# Nanobody variants against a LexA repressor DNA-binding domain-containing protein

The target is the LexA repressor DNA-binding domain-containing protein from Chloroflexota.

Target sequence: MSDDNPKNRDRVFEFIVEYKREHDGTAPSIKEIAQSCFLSKSTVKHHLFMLEREKRIRVVGRRAIEVIGGSWDMPDDEG

Starting nanobody sequence: QVQLVESGGGLVQPGGSLRLSCAASGFTLSRYYASWVRQAPGEGFEWVSSIFPSGKIFDGDSAKGRFTTSRDDAKNTLYLQMSNLQPEDTGVYYCATYNPNAPEDTKKSWGQGTQVTVSS

Folding the sequences together gives this model.
């Protein structure tokens, strides 16, 4: 089993982007990511860690994930 | 009322092709995150592919270059076109859907599965 499958990581990333767009910037929970991407919660946590190391996201709190390089990241008042 | 029904499985020789269908009823498939997953005998589930409401498609390594996922919104149906099938592709293929914004009773669905057997 490959936990490093790039398709899983890209799928997680794209779900986060789409969810935030639909919810005024609020990030999805681990459970919502797991269900939408058909992954275990532990695999989701692994990919979130890797996405942050790759500087594609920044985890700033519960349900608070910034997408680096997106328009959501430009305003300073973004939660 | 909410239902996913897979079809198109069967017995095929190595190198053969099959087209799987997943017909959805009771909800609008294009509003859901949809996936094909499979389970070989005695194994856990393996993710095969997904299509997002946006139309973006993600393929797993096992599907790479051999399987094509699509969705026909007019027919409310998800497809998996499989080619160059090998014995390791044998298993039960399921479609599964999820929408975090949907009401709880329609939020998540699984089909019954369709058997694919690749044997010489």
């Amino acid at each position: 089993m490959s936990d490093d499958n790039p398709k899983n990581r890209d799928r997680v990333f794209e779900f986060i982007v789409e969810y935030k767009r639909e919810h005024d910037g609020t990030a999805p929970s681990i459970k919502e990511i797991a269900q939408s991407c058909f992954l275990s919660k532990s695999t989701v946590k692994h990919h979130l860690f890797m996405l942050e190391r790759e500087k594609r996201i920044r985890v700033v709190g519960r349900r608070a994930i910034e997408v680096i390089g997106g328009s959501w990241d430009m305003p300073d008042d973004e939660g | 009322q909410v239902q996913l029904v897979e079809s198109g499985g069967g017995l095929v020789q190595p190198g053969g092709s099959l087209r799987l269908s997943c017909a959805a009823s009771g909800f609008t498939l294009s509003r859901y995150y949809a996936s094909w997953v499979r389970q070989a005998p005695g194994e856990g589930f393996e993710w095969v592919s997904s299509i997002f409401p946006s139309g973006k498609i993600f393929d797993g390594d096992s599907a790479k270059g051999r399987f094509t996922t699509s969705r026909d919104d007019a027919k409310n149906t998800l497809y998996l076109q499989m080619s160059n099938l090998q014995p390791e592709d044998t298993g039960v293929y399921y479609c599964a859907t999820y929408n975090p914004n949907a009401p709880e009773d329609t939020k998540k669905s699984w089909g019954q599965g369709t058997q694919v057997t690749v044997s010489s």

Every structure and every change in binding reported here was computed, not measured.

## CDR3 beside Phe15, Tyr19 and Glu32

The interaction made by the Pro100Glu variant was predicted to lose much of its strength against the starting design, which stayed the best design so far. Pro100, in the binder's CDR3, had packed against the target's Phe15, Tyr19 and Glu32. With glutamate there, the model settled on no dependable placement, so no new contacts could be read. A likely reason is that the swap put a negative charge beside two aromatic rings and the like-charged Glu32.

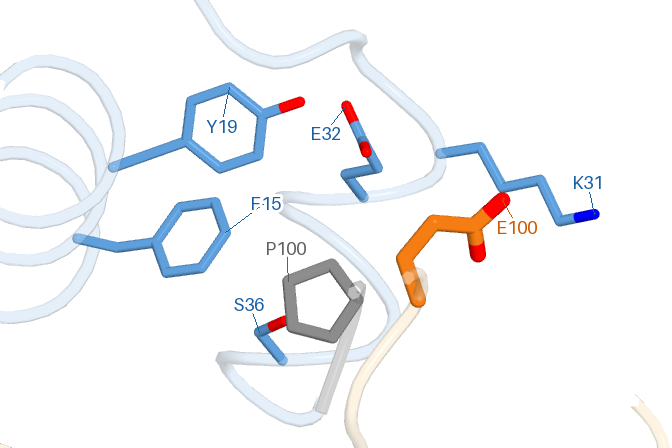
Close-up of Pro100Glu, with the old side chain in gray, the new one in orange and the target's Phe15, Tyr19, Lys31, Glu32 and Ser36 in blue. Only one of the repeated predictions is pictured each time, with dashes for its possible hydrogen bonds; some don't hold up in repeat predictions, and the text doesn't count them.

Entry for the Pro53Arg, Phe58Asp and Pro100Tyr variant of this binder. Predicted verdict: a severely impaired binder, so the starting design was kept. In CDR2, Pro53 had only grazed the target's Glu18, while Phe58 had packed on Asp10, Arg11 and Glu14. Pro100 had its CDR3 contacts described above. The predicted pose was again unreliable. Phe58Asp may have hurt by placing a negative charge near Asp10 and Glu14, but the three swaps came together and their effects cannot be separated.

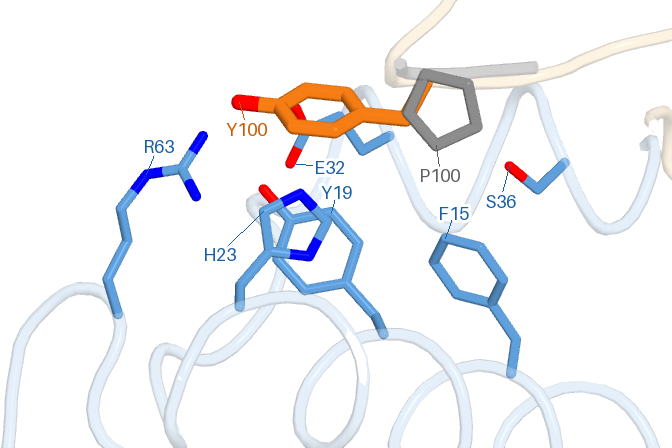
Close-up of Pro100Tyr, laid onto the earlier design's pose, with the target's Phe15, Tyr19, His23, Glu32, Ser36 and Arg63.

## CDR2 along Glu14, Glu18 and Glu22

With Phe52Ser, Pro53Arg and Asn101Asp installed, the nanobody was predicted to prove an inferior binder, by a plain margin, and the starting design was kept. Phe52, in CDR2, had packed on the target's Arg11, Glu14, Phe15 and Glu18; Ser52 kept only a hydrogen bond to Glu18. Arg53 gained a salt bridge with Glu22. In CDR3, Asp101 retained the hydrogen bond to His23 and packed on it, but sat close to the like-charged Glu22. The lost aromatic surface at position 52 may have outweighed the gains, though the combination does not isolate it.

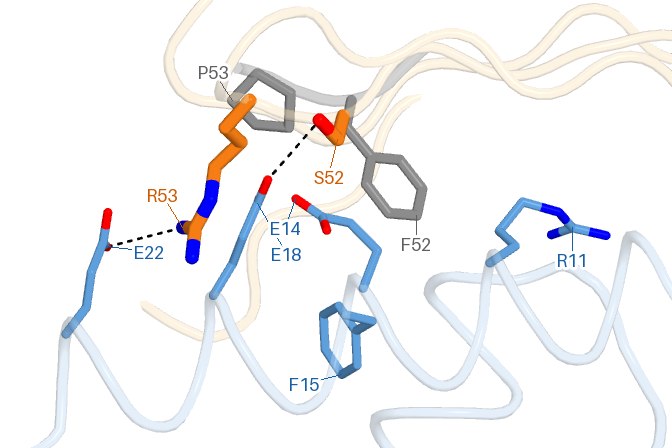
Close-up of Phe52Ser and Pro53Arg, with the target's Arg11, Glu14, Phe15, Glu18 and Glu22.

In silico, the Asp59Ser variant's affinity was on par with that of the best design so far, and the swap was not carried forward. Asp59, in CDR2, had made only a marginal contact with the target's Lys7, and Ser59 did the same. Removing the negative charge therefore appeared to cost little, probably because the side chain contributed little to begin with.

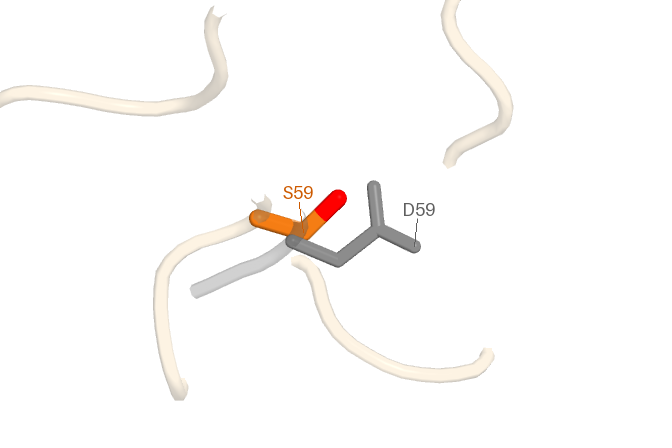
Close-up of Asp59Ser, where no target residue is close enough to be drawn.

## CDR1 facing Phe15, Glu18 and Phe38

Binding of this nanobody to the target, given Ser35Ile, was predicted to drop sharply, and the starting design still stood. Ser35, in CDR1, had only lightly touched the target's Phe38. With isoleucine, the model gave no trustworthy arrangement of the two partners. The larger side chain may have been too bulky for this position, although the contacts cannot confirm it.

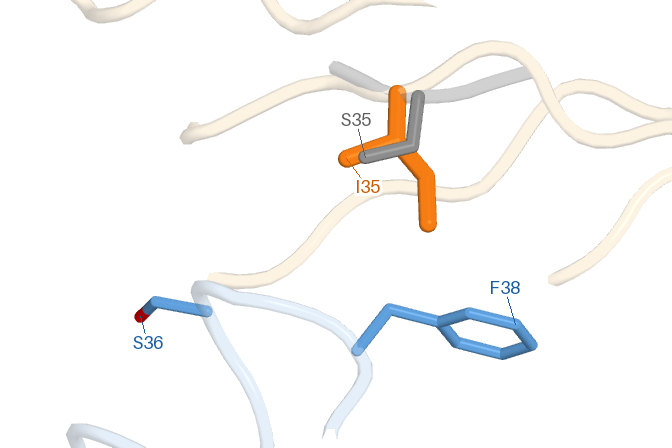
Close-up of Ser35Ile, with the target's Ser36 and Phe38.

For Tyr33Phe, Asn101Asp and Lys108Arg together, predicted binding to the target was higher, and all three swaps were carried forward. In CDR1, Tyr33 had packed on the target's Phe15 and Ser36 and hydrogen-bonded to Glu18; Phe33 packed on Phe15 and Glu18 without that bond. In CDR3, Asp101 preserved the hydrogen bond to His23. Lys108 had hydrogen-bonded to Gln35, whereas Arg108 bonded to the backbone of Gln35 and packed on both Gln35 and Phe38. Elsewhere, Tyr98 gained packing on Phe15, while Pro100 lost its contact with Glu32. The wider reach of arginine may have helped, but no single swap can be given the credit.

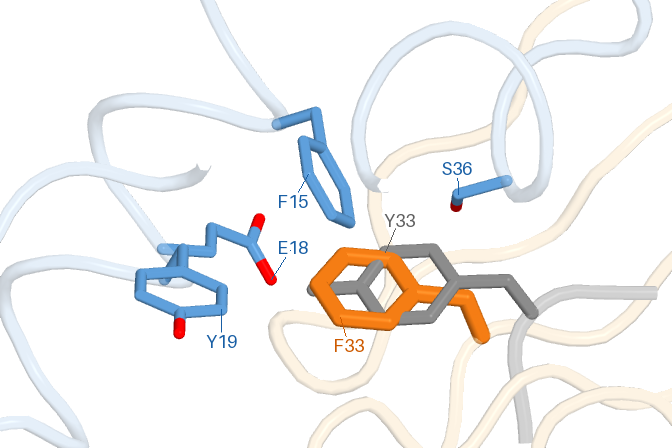
Close-up of Tyr33Phe, with the target's Phe15, Glu18, Tyr19 and Ser36.

## CDR2 from Asp10 to Glu22

The interaction made by the Pro53Lys variant was predicted to lose strength against the best design so far, which was retained. Pro53 had barely met the target's Glu18. Lys53 packed on Glu22 and formed a salt bridge with it, so opposite charges were paired, yet the prediction was plainly worse. One possible reason is that the new bond did not repay the cost of drawing a charged side chain out of water.

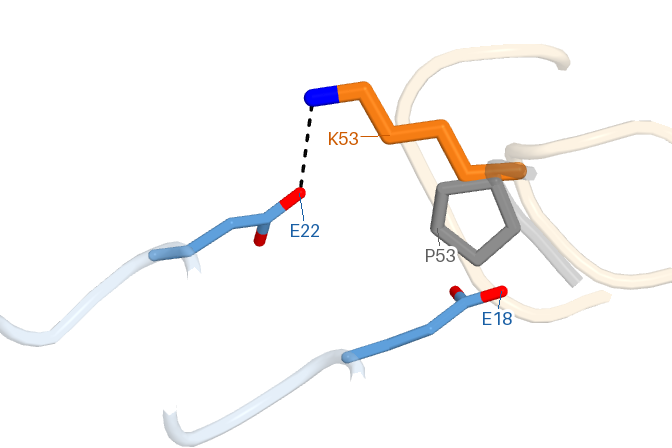
Close-up of Pro53Lys, with the target's Glu18 and Glu22.

Entry for the Phe33Leu, Ser35Thr and Phe58Ile variant. Predicted verdict: a badly impaired binder, and none of the three was kept. Phe33 had packed on the target's Phe15 and Glu18, Ser35 on Phe38, and Phe58 on Asp10, Arg11 and Glu14. The new complex had no reliable pose. Two aromatic rings were lost at once, which may have mattered, but the separate effects remain unknown.

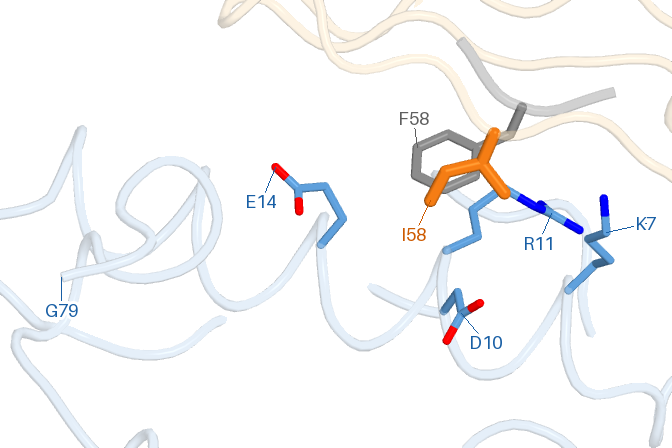
Close-up of Phe58Ile, with the target's Lys7, Asp10, Arg11, Glu14 and Gly79.

With Phe52Glu installed, the nanobody was predicted to prove a far inferior binder, and Phe52 was kept. That residue had packed on the target's Arg11, Glu14, Phe15 and Glu18. No convincing placement emerged for the variant. Glutamate removed the aromatic ring and brought a negative charge towards Glu14 and Glu18, a probable source of repulsion despite the nearby positive charge of Arg11.

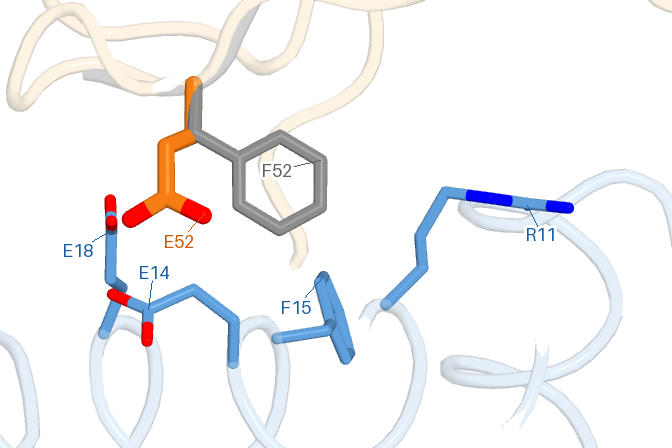
Close-up of Phe52Glu, laid onto the earlier design's pose, with the target's Arg11, Glu14, Phe15 and Glu18.

In silico, the affinity of the Ser35Ala, Phe58His and Glu104Leu variant declined steeply relative to the best design so far, which remained in place. Ser35 had packed on the target's Phe38, Phe58 on Asp10, Arg11 and Glu14, and Glu104, in CDR3, had formed a salt bridge with Lys31. The variant's pose was too uncertain to interpret. Leucine cannot form that salt bridge, a plausible loss, but the drop cannot be assigned to one position.

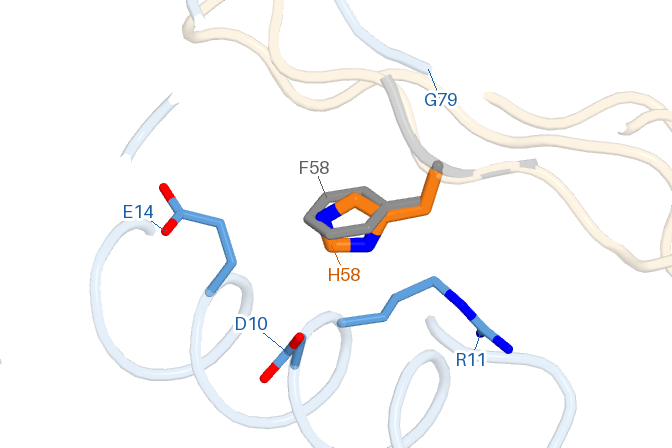
Close-up of Phe58His, laid onto the earlier design's pose, with the target's Asp10, Arg11, Glu14 and Gly79.

Binding to the target, given Pro53Leu, was predicted to rise, and the swap was carried forward. Where Pro53 had only brushed the target's Glu18, Leu53 made a backbone hydrogen bond to Glu18 and packed its side chain on Glu22. An uncharged side chain may have gained this contact without the water-shedding cost suggested for lysine. The close approach of the binder's Lys64 to the like-charged Lys7 also disappeared in this model.

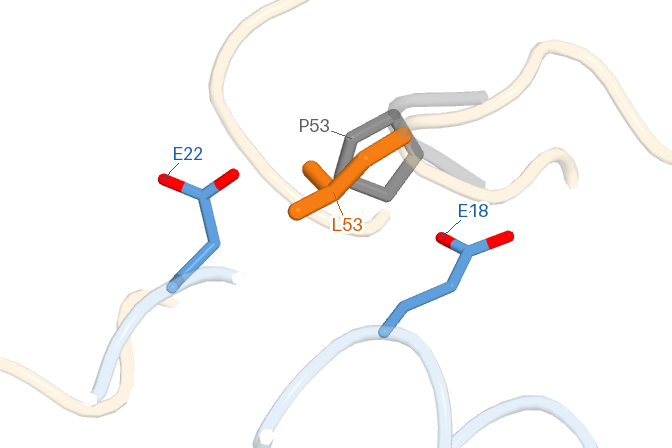
Close-up of Pro53Leu, with the target's Glu18 and Glu22.

For Phe52Leu, predicted binding to the target was lower, and phenylalanine was retained. Phe52 had covered the target's Arg11, Glu14, Phe15 and Glu18, but Leu52 packed only on Glu14 and Glu18. The binder's Glu104 gained packing on Lys31 without rescuing the prediction. Leucine is greasy but smaller and not aromatic, which probably explains the reduced coverage.

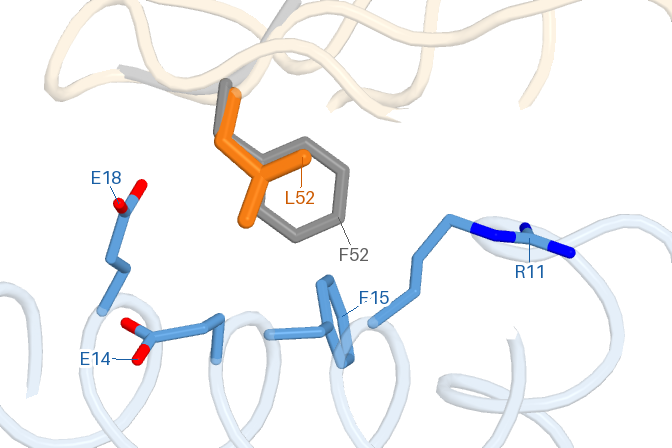
Close-up of Phe52Leu, with the target's Arg11, Glu14, Phe15 and Glu18.

## CDR3 at Gln35 and CDR2 at Asp10

The interaction made by the Tyr98Ala variant was predicted to lose a great deal of strength against the best design so far, so Tyr98 stayed. This CDR3 residue had packed on the target's Phe15, Glu32, Gln35 and Ser36 and hydrogen-bonded to Gln35. Ala98 touched only Ser36. Arg108 also lost its hydrogen bond to the backbone of Gln35. The small methyl group probably could not replace tyrosine's broad ring and polar hydroxyl.

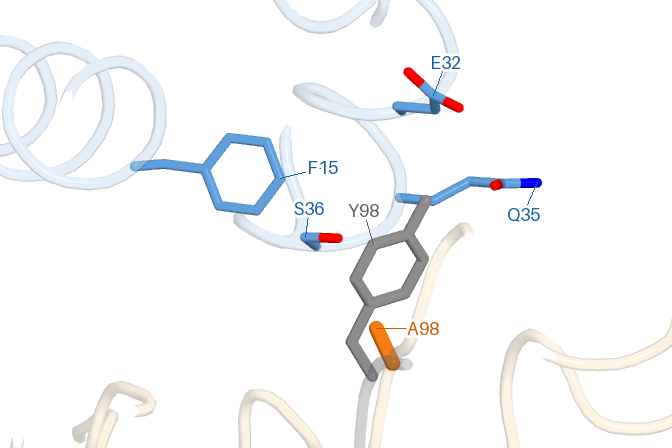
Close-up of Tyr98Ala, with the target's Phe15, Glu32, Gln35 and Ser36.

Entry for the Phe58Leu variant. Predicted verdict: an impaired binder, by a plain margin, and Phe58 was kept. Phe58 had packed on the target's Asp10, Arg11 and Glu14; Leu58 lost Glu14. Arg108 lost its contacts with Gln35 and Phe38, while Pro100 regained Glu32. As at position 52, leucine probably supplied too little surface to stand in for the aromatic ring.

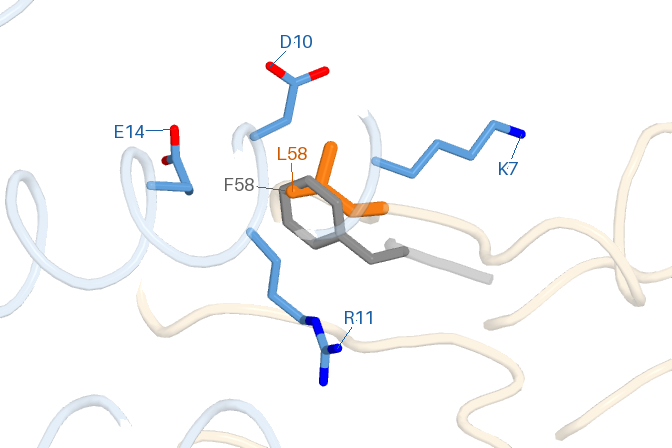
Close-up of Phe58Leu, with the target's Lys7, Asp10, Arg11 and Glu14.

## CDR1 and CDR3 near His23 and Phe38

With Ser35Asn, Tyr98His and Asp101His installed, the nanobody was predicted to prove a far inferior binder, and all three swaps were dropped. Asn35 still packed on the target's Phe38. His98 held Phe15 and Ser36 but lost Glu32 and Gln35, and its hydrogen bond moved to Ser36. His101 exchanged its contacts with His23 for packing and a hydrogen bond at Glu22. The binder's Lys56 also lost its packing on Glu14. Histidine's smaller ring may have covered less than tyrosine's, but the swaps were not tested apart.

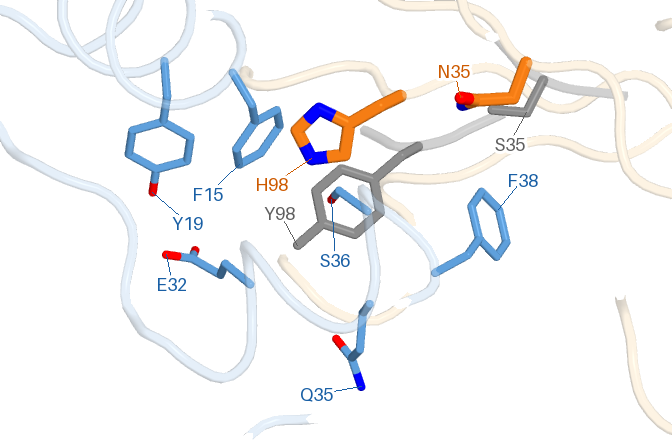
Close-up of Tyr98His and Ser35Asn, with the target's Phe15, Tyr19, Glu32, Gln35, Ser36 and Phe38.

In silico, the Ala96Ser variant's affinity improved over the best design so far, and the swap was carried forward. Ala96, in CDR3, had barely reached the target's Phe38, and Ser96 did no more. The only other listed change was that Arg108 lost its packing on Gln35. These contacts do not explain the gain.

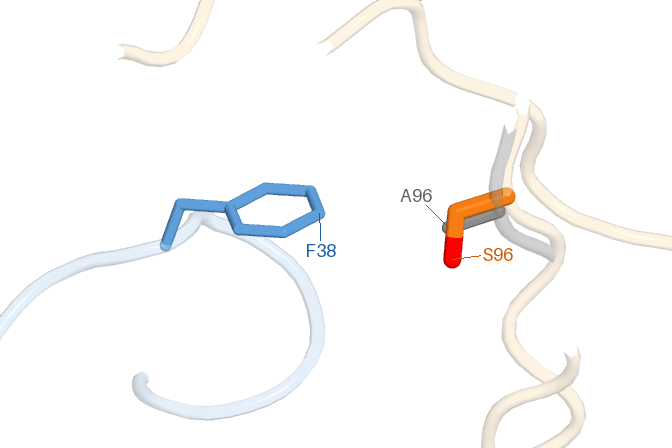
Close-up of Ala96Ser, with the target's Phe38.

## The whole complex

The Ala96Ser variant was the overall best. It carried Tyr33Phe, Pro53Leu, Ala96Ser, Asn101Asp and Lys108Arg, and its predicted binding was far better than that of the starting design.

Final nanobody sequence: QVQLVESGGGLVQPGGSLRLSCAASGFTLSRYFASWVRQAPGEGFEWVSSIFLSGKIFDGDSAKGRFTTSRDDAKNTLYLQMSNLQPEDTGVYYCSTYNPDAPEDTKRSWGQGTQVTVSS

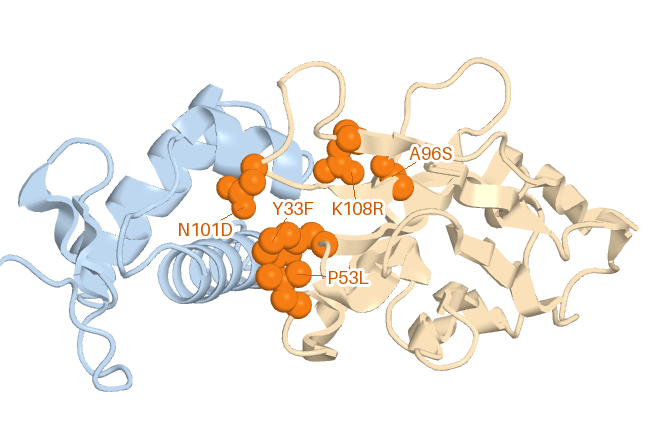
The whole final complex, with the target in pale blue, the binder in pale orange and the side chains that differ from the start as orange spheres.

## What this target wants from a binder

The predictions favor large aromatic side chains at binder positions 52 and 58, where phenylalanine covered the target's Arg11 and Glu14. Leucine weakened either position when tested alone. Glutamate at 52 was much worse, and the polar or charged replacements at 58 fared badly only in combinations.

Position 98 favors tyrosine, which both packs and hydrogen-bonds around Gln35; alanine was a severe loss. Proline is the safest choice at 100, where glutamate alone was strongly disfavored. At 53, leucine was preferred to proline, while lysine was worse despite its salt bridge with Glu22. Matching charge alone was therefore not enough.

Serine is best kept at 35: isoleucine alone was harmful, and threonine, alanine and asparagine appeared only in losing combinations. Phenylalanine at 33, aspartate at 101 and arginine at 108 are favored as a set, with their individual shares unresolved. Serine at 96 is favored without a clear contact-based reason, and position 59 tolerated serine. Above all, the predictions advise against giving up aromatic coverage or adding negative charge beside the target's glutamates.